# Designing a minibinder against a lipocalin-like protein

The target is a lipocalin-like domain-containing protein from Burkholderiales, and the sequence shown may be just one of its domains. The binding site combines a largely hydrophobic helix with neighboring strands and loops. The binder is 64 residues long.

Target sequence: MLMMAFASSANADQNLLGQWKSDSDISMRFNTERAKLDSKTALFLSQVMGHMTLTFTADAMTSELPDLETRTQEGRKRPLTGFRETHPYCVLGVASDSVAVKTVAAVTGRDTIIVYNFIGPDMLWVYAGGEDNSQSLHLREYYVRVKDVPQPETPKSAQP

Starting binder: MSEDDLTPEQLARLRRLVEELRDFLPGEVARHANESPDAAIEYLLERGYVARGPFFLFAAPDDR

Structure prediction before any mutation:
Amino acid sequence: MLMMAFASSANADQNLLGQWKSDSDISMRFNTERAKLDSKTALFLSQVMGHMTLTFTADAMTSELPDLETRTQEGRKRPLTGFRETHPYCVLGVASDSVAVKTVAAVTGRDTIIVYNFIGPDMLWVYAGGEDNSQSLHLREYYVRVKDVPQPETPKSAQP
Amino acid sequence: MSEDDLTPEQLARLRRLVEELRDFLPGEVARHANESPDAAIEYLLERGYVARGPFFLFAAPDDR
């Protein structure tokens, strides 16, 4: 009967925990409809979005992109070197459907603020590019929670 | 070190990214990358663009 318990309060920072996988179809649908992509950029992004994995623990965030092979409009194959980076993060603010964190930007190493915007418990999106206040690209990358099999152990002993 | 300094590892990663994305780079970023990867990196950092991972280079679509 506990399966009828409703998630009650705004726990967006707790909702962040776990593993998330980029979703190419959802991301590219938004981006092609809203971000005003030219065909070259859309071709590139369609080959990269869908491959990133984000993993949040209480203390750290890991971003992982596998090595990929992209194709140009002319069909030439190009390597894209992946990466795996783990950085601490600090929660700056929590709203009902979003969490703002301070962390280290992957490529530049600069301090940055990332807002994770939730659509229910199993989907989020992040701003993935463009200037804050320009007509440039307003890219989003949508992530879907990676299916975990919860292990609801009976409380037999203290959990460390 | 100042907050604007990049480590050699970060620079190498940015250079590799610019080279791998050469055929996809937009407008002014592409023009600077044709001079050198460092020119593209300096252009983006000087303009204060912020991005994550491979999308950093697409955050500067200027065409003026």

All structures and binding effects described here are computed, and none has been measured. Each mutant is compared with the parent sequence, meaning the best design up to that point. Replacements are always in the binder.

## The hydrophobic patch and its rim

Q: Binder D23 lies against target T72 and pairs with R78. Binder F55 sits among target L45, V48, M49, A128 and E141, while binder D63 has no steady contact. What do D23E, F55Y and D63E do?

A: They are predicted to strengthen binding, and this mutant becomes the parent sequence. E23 now pairs with target R76. Y55 keeps the ring's packing and adds a hydrogen bond to target E141, while E63 remains free and binder Y49 leaves target E131. A hydroxyl plausibly suits a greasy pocket with an acidic edge, though its contribution is not isolated.

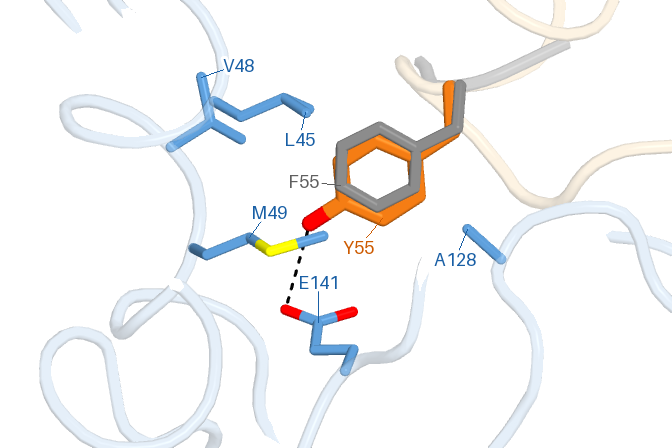
F55Y beside target L45, V48, M49, A128 and E141, with the old side chain gray, the new one orange and target residues blue. Here and below, any dashes link polar atoms that lie close in one sampled model; the text counts only contacts that most of the models share.

Q: Binder L21 rests on target F44, E23 pairs with target R76, and G53 grazes target F83, A106 and V107. How does a mutant with L21Y, E23K and G53Y fare?

A: It is expected to hurt binding badly, and no reliable bound structure emerges. The added rings may crowd the interface, and lysine puts a positive charge where an acid meets arginine. The parent sequence stays.

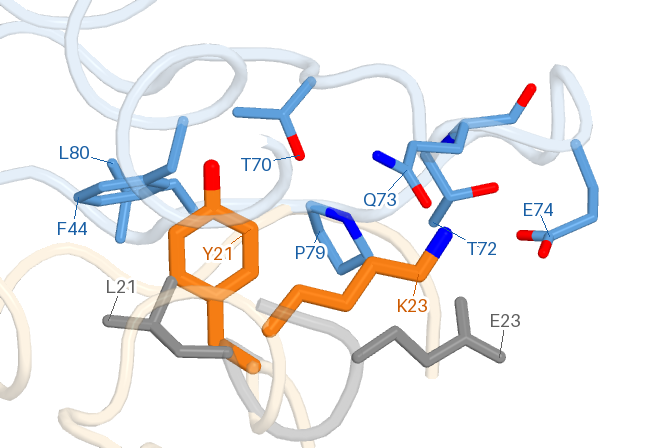
E23K and L21Y with target F44, T70, T72, E74 and L80.

Q: The backbone of binder L25 hydrogen-bonds to target K40, and Y55 fills the pocket by target L45, M49 and E141. What follows from L25F with Y55A?

A: Binding is predicted to weaken sharply, with no dependable placement of the binder. Alanine would leave the pocket mostly empty and lose the bond to E141, although L25F may share responsibility.

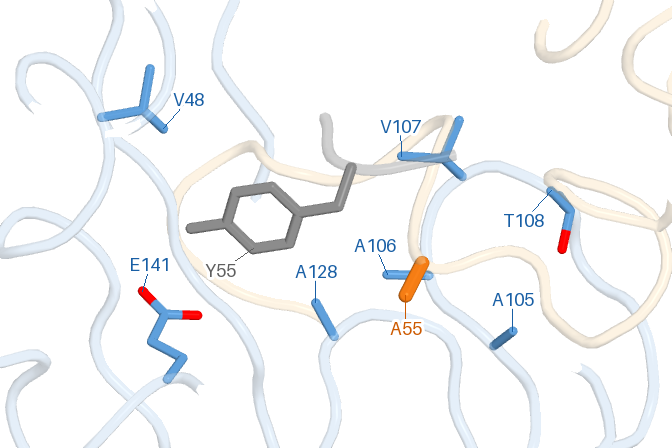
Y55A with target V48, A106, V107, A128 and E141.

Q: Binder E23 touches target T72 and R76, whereas binder Y49 has no lasting partner. What is the effect of E23S and Y49N?

A: The pair is predicted to be strongly deleterious, leaving the binding mode uncertain. Serine cannot form the salt bridge. Y49 might also support the binder's own fold, which target contacts would not reveal.

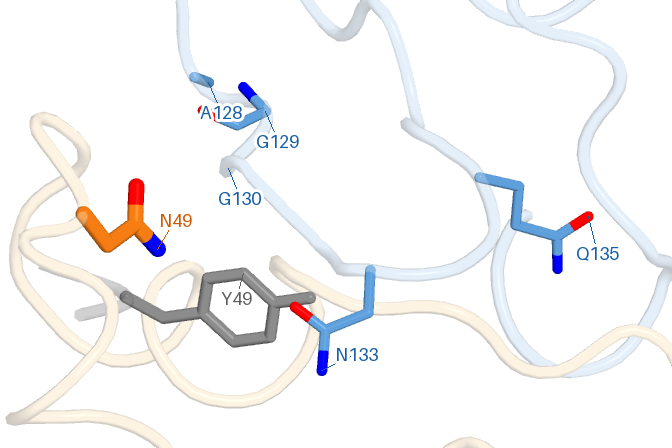
Y49N with target A128, G129, G130, N133 and Q135.

Q: Binder R16 brushes target T81, G48 makes no steady contact, and F58 lies against target T41 and F44. How do R16F, G48N and F58L affect binding?

A: A large loss is predicted, and the complex cannot be modelled with confidence. Leucine may cover the target helix less well than a flat ring, and replacing a loop glycine could strain the binder's backbone.

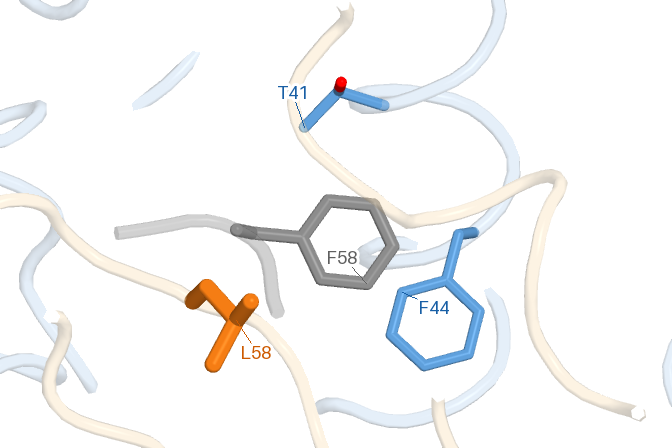
F58L with target T41 and F44.

## The target strands around T72 and T81

Q: Binder E20 lies along target P79, L80 and T81, hydrogen-bonding to the backbone and side chain of T81. Binder A60 skims target S136 and L137. What happens with E20T and A60S?

A: These replacements are expected to hurt considerably, with no convincing bound arrangement. Threonine is probably too short to reproduce glutamate's hydrogen bonds, though A60S is not tested separately.

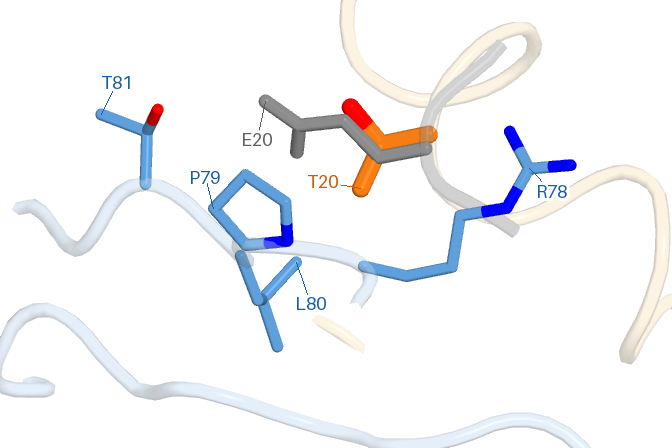
E20T with target R78, P79, L80 and T81.

Q: Binder L6 lightly touches target T108, E20 bonds to target T81, and E23 pairs with target R76. What do L6M, E20H and E23R bring?

A: They are predicted to weaken binding greatly, and the binder finds no clear position. Both acids disappear from beside an arginine-rich stretch of the target, so lost hydrogen bonds and charge repulsion are reasonable suspects.

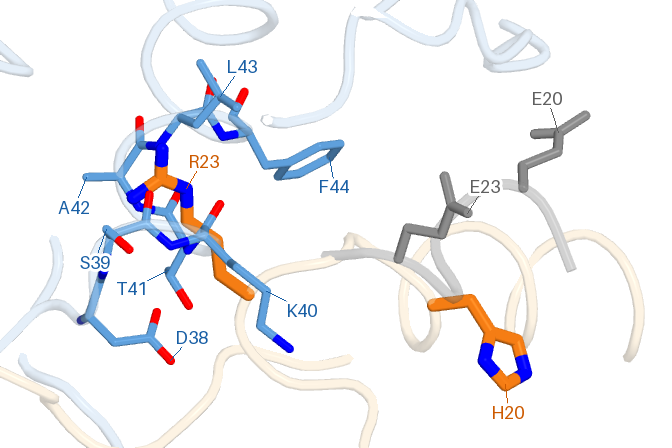
E20H and E23R with target residues D38 through F44.

Q: Binder L14 contacts target V107, F24 nestles among target L43, F44, T70, R71 and T72, and P61 grazes target S136. How does the combination L14F, F24M and P61E fare?

A: The predicted effect is severely deleterious, with no trustworthy model of the complex. Flexible methionine may fill the space between helix and strand less well than a ring. Extra bulk at 14 or the loss of proline's rigidity could also matter.

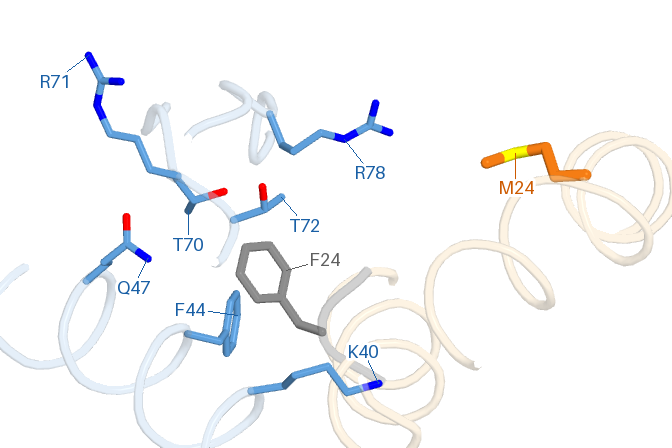
F24M with target K40, F44, T70, R71 and T72.

Q: Binder F24 occupies that same space between target F44 and T70, and binder D62 has no steady partner. What is expected of F24Y with D62Q?

A: The pair is expected to help, and the mutant becomes the parent sequence. Y24 still packs against target L43 and F44, reaches K40, and hydrogen-bonds to T70 and the backbone of R71 and T72. Q62 settles against target L137, and binder R13 gains contact with target V107. Either replacement could account for the gain.

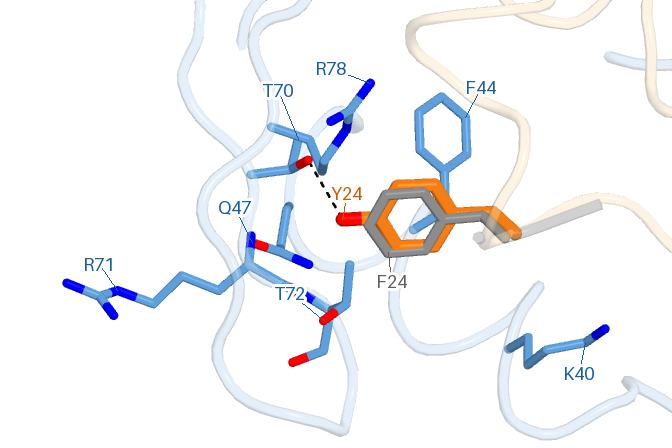
F24Y with target K40, F44, T70, R71 and T72.

Q: Binder Q10 skims target V107, T108 and G109, Y24 bonds to the target strand at T70, and V50 rests on target T112. What results from Q10K, Y24F and V50D?

A: Binding is predicted to weaken, so the parent sequence stands. K10 packs against target T108 and G109, and D50 gains a salt bridge to target R110 and hydrogen bonds to T112 and the G130 backbone. However, F24 lacks the hydroxyl's bonds, and binder R52 loses its links to target E141 and Y143. These losses may together outweigh the new contacts.

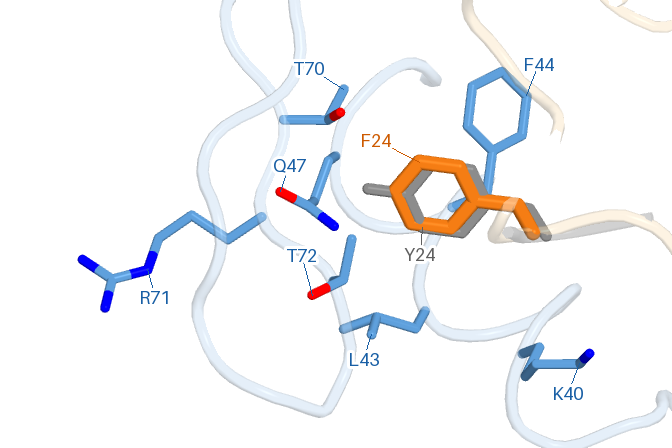
Y24F with target K40, L43, F44, T70 and T72.

Q: Binder L21 leans on target F44, and binder E28 has no steady contact. What do L21I and E28R do?

A: This mutant is predicted to be deleterious. I21 still meets F44, R28 only brushes target N133, and binder Q62 loses target L137. The contacts explain little here, although isoleucine's branching may suit the binder helix less well.

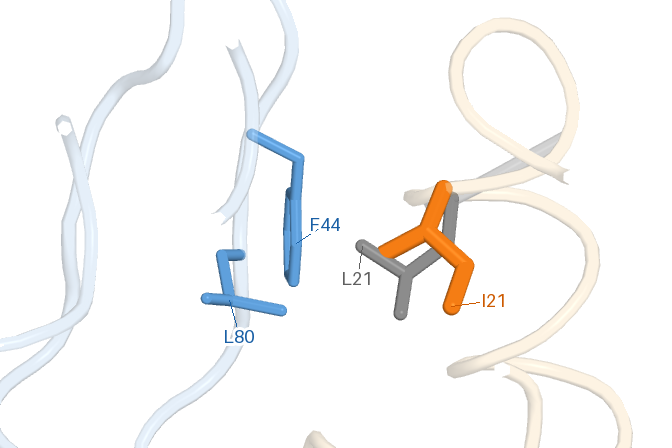
L21I with target F44 and L80.

## The target loop at V107 and the surfaces around it

Q: Binder Q10 grazes the target loop at V107, R13 touches V107 and pairs with target E85, and F58 covers target T41 and F44. What comes of Q10E, R13H and F58V?

A: The replacements are expected to hurt greatly, and no credible complex is obtained. They remove a positive partner for E85 and add an acid nearby. Valine, like the leucine tried earlier, may also be a poor substitute for the ring at 58.

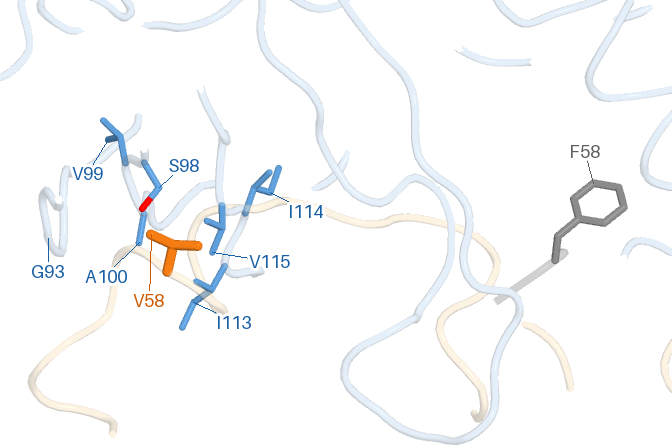
F58V with target S98, V99, A100, I113, I114 and V115.

Q: Binder Y24 bonds to target T70, V50 touches target T112, and F56 rests against target T108. How do Y24F, V50D and F56E perform?

A: A steep drop in binding is predicted, and the binder's placement becomes unreliable. Y24F and V50D appeared earlier in a mutant that kept its bound structure, so suspicion falls on F56E, which puts a charge in place of a hydrophobic ring.

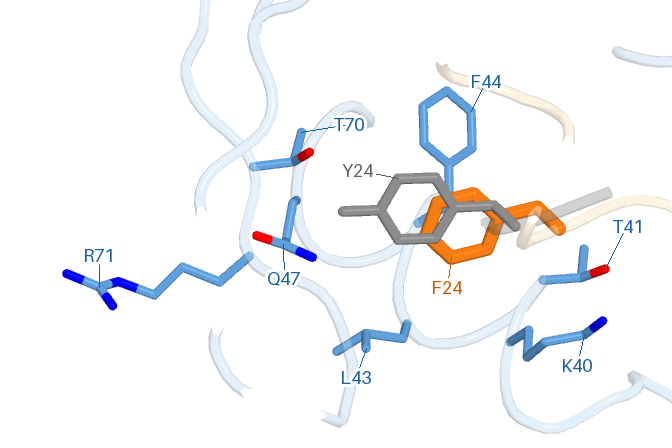
Y24F with target K40, L43, F44, T70 and R71.

Q: Binder Q10 and F56 both lie by target T108, the first loosely and the second closely. What is the effect of Q10K with F56E?

A: The pair is predicted to be highly deleterious, again without a well-defined complex. Q10K was also in that earlier mutant that stayed in place. F56E is common to both collapses, which suggests that the ring supports the interface or the binder's fold.

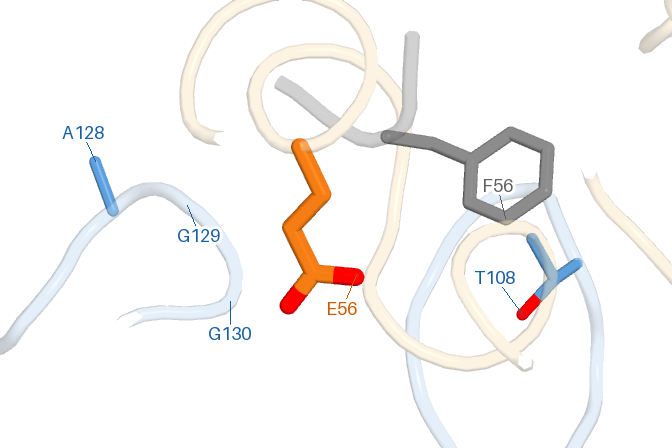
F56E with target T108, A128, G129 and G130.

Q: Binder R16 just reaches target T81, while E20 hydrogen-bonds to it. What happens with R16N and E20L?

A: They are predicted to weaken binding markedly, with no secure binding mode. Leucine could provide packing but has no side-chain atoms able to hydrogen-bond, so T81 would probably be left without its partner.

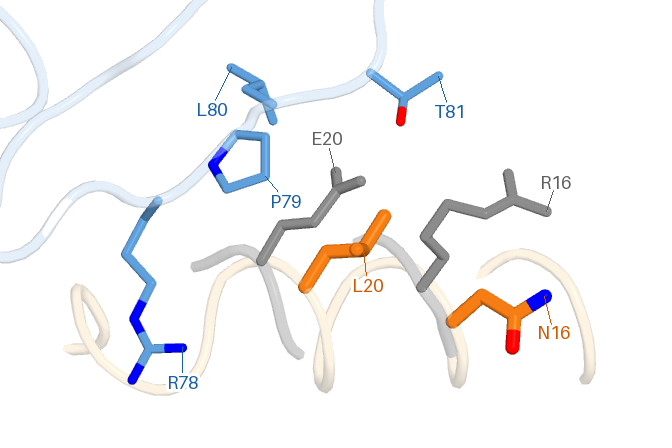
E20L and R16N with target R78, P79, L80 and T81.

Q: Binder R13 pairs with target E85, and E20 bonds to target T81. Binder R52 lies on target I114 and V126, pairs with E141 and bonds to Y143. What do R13F, E20D and R52I do?

A: This set is expected to hurt badly, and the model cannot place the binder with confidence. Both arginines' salt bridges are removed. Aspartate keeps the charge at 20 but may fall short of T81, so length could matter as well as charge.

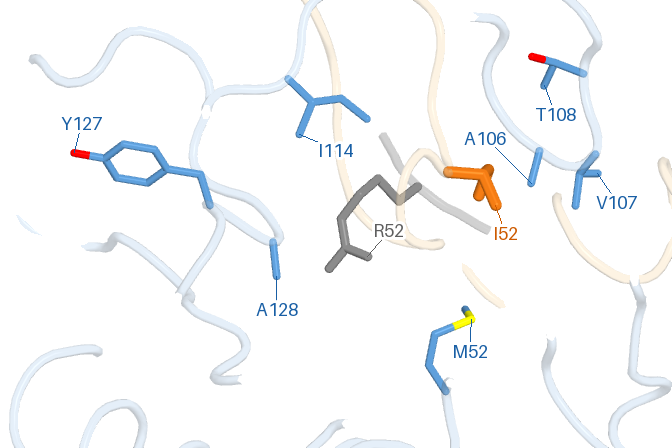
R52I with target M52, A106, V107, I114 and A128.

Q: Binder Q10 skims target V107 through G109, Y24 bonds to the strand at target T70, and R52 engages target E141 and Y143. How does a mutant with Q10R, Y24F and R52N fare?

A: It is predicted to be beneficial and replaces the parent sequence. R10 packs along the target loop, bonds to the V107 backbone and takes over the salt bridge with E85, while binder R13 shifts to target T81. N52 bonds to target S63 and the A106 backbone, and binder Y55 gains target M52. F24 keeps its ring packing without the hydroxyl's bonds. The new polar contacts may more than cover what is given up, but no replacement is isolated.

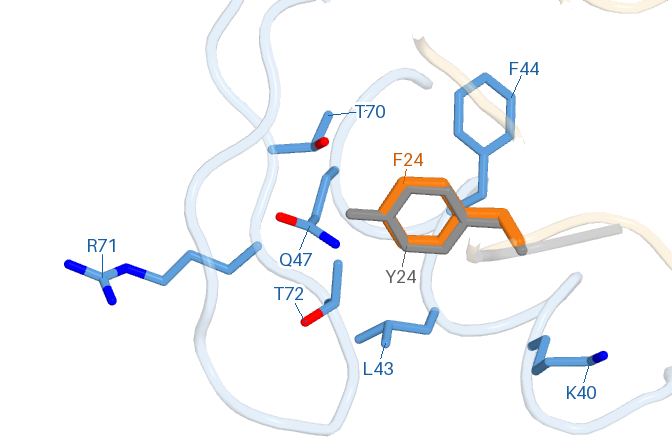
Y24F with target K40, L43, F44, T70 and T72.

## The whole interface

That last mutant is the best design overall, and it is predicted to bind far more strongly than the start. It carries Q10R, D23E, R52N, F55Y, D62Q and D63E, with position 24 back at phenylalanine.

Final binder: MSEDDLTPERLARLRRLVEELREFLPGEVARHANESPDAAIEYLLERGYVANGPYFLFAAPQER

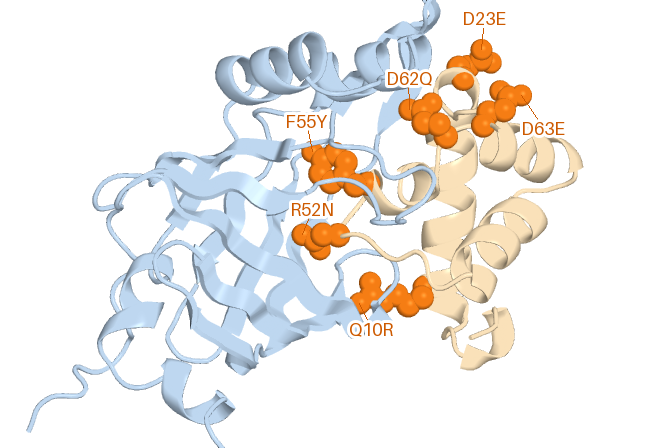
The final complex, with the target pale blue, the binder pale orange and side chains that differ from the start as orange spheres.

Because every mutant combines replacements, preferences at single positions are inferences. The predictions favor a hydrophobic center, with binder L21, F24 and F58 gathered around target F44. Position 24 accommodates phenylalanine or tyrosine. Tyrosine at 55 fills the pocket by target L45 and M49 while bonding to E141, and F56 covers target T108.

Around that center, the predictions favor polar side chains with suitable reach: glutamate at 20 for target T81, an acid at 23 for target R76 or R78, and arginine at 10 or 13 for target E85. Asparagine at 52 fits by target S63 and A106, and glutamine at 62 by target L137.

They disfavor mutants that shrink or remove the central rings, put an acid at 56 or a positive charge at 23, or replace E20, even with aspartate.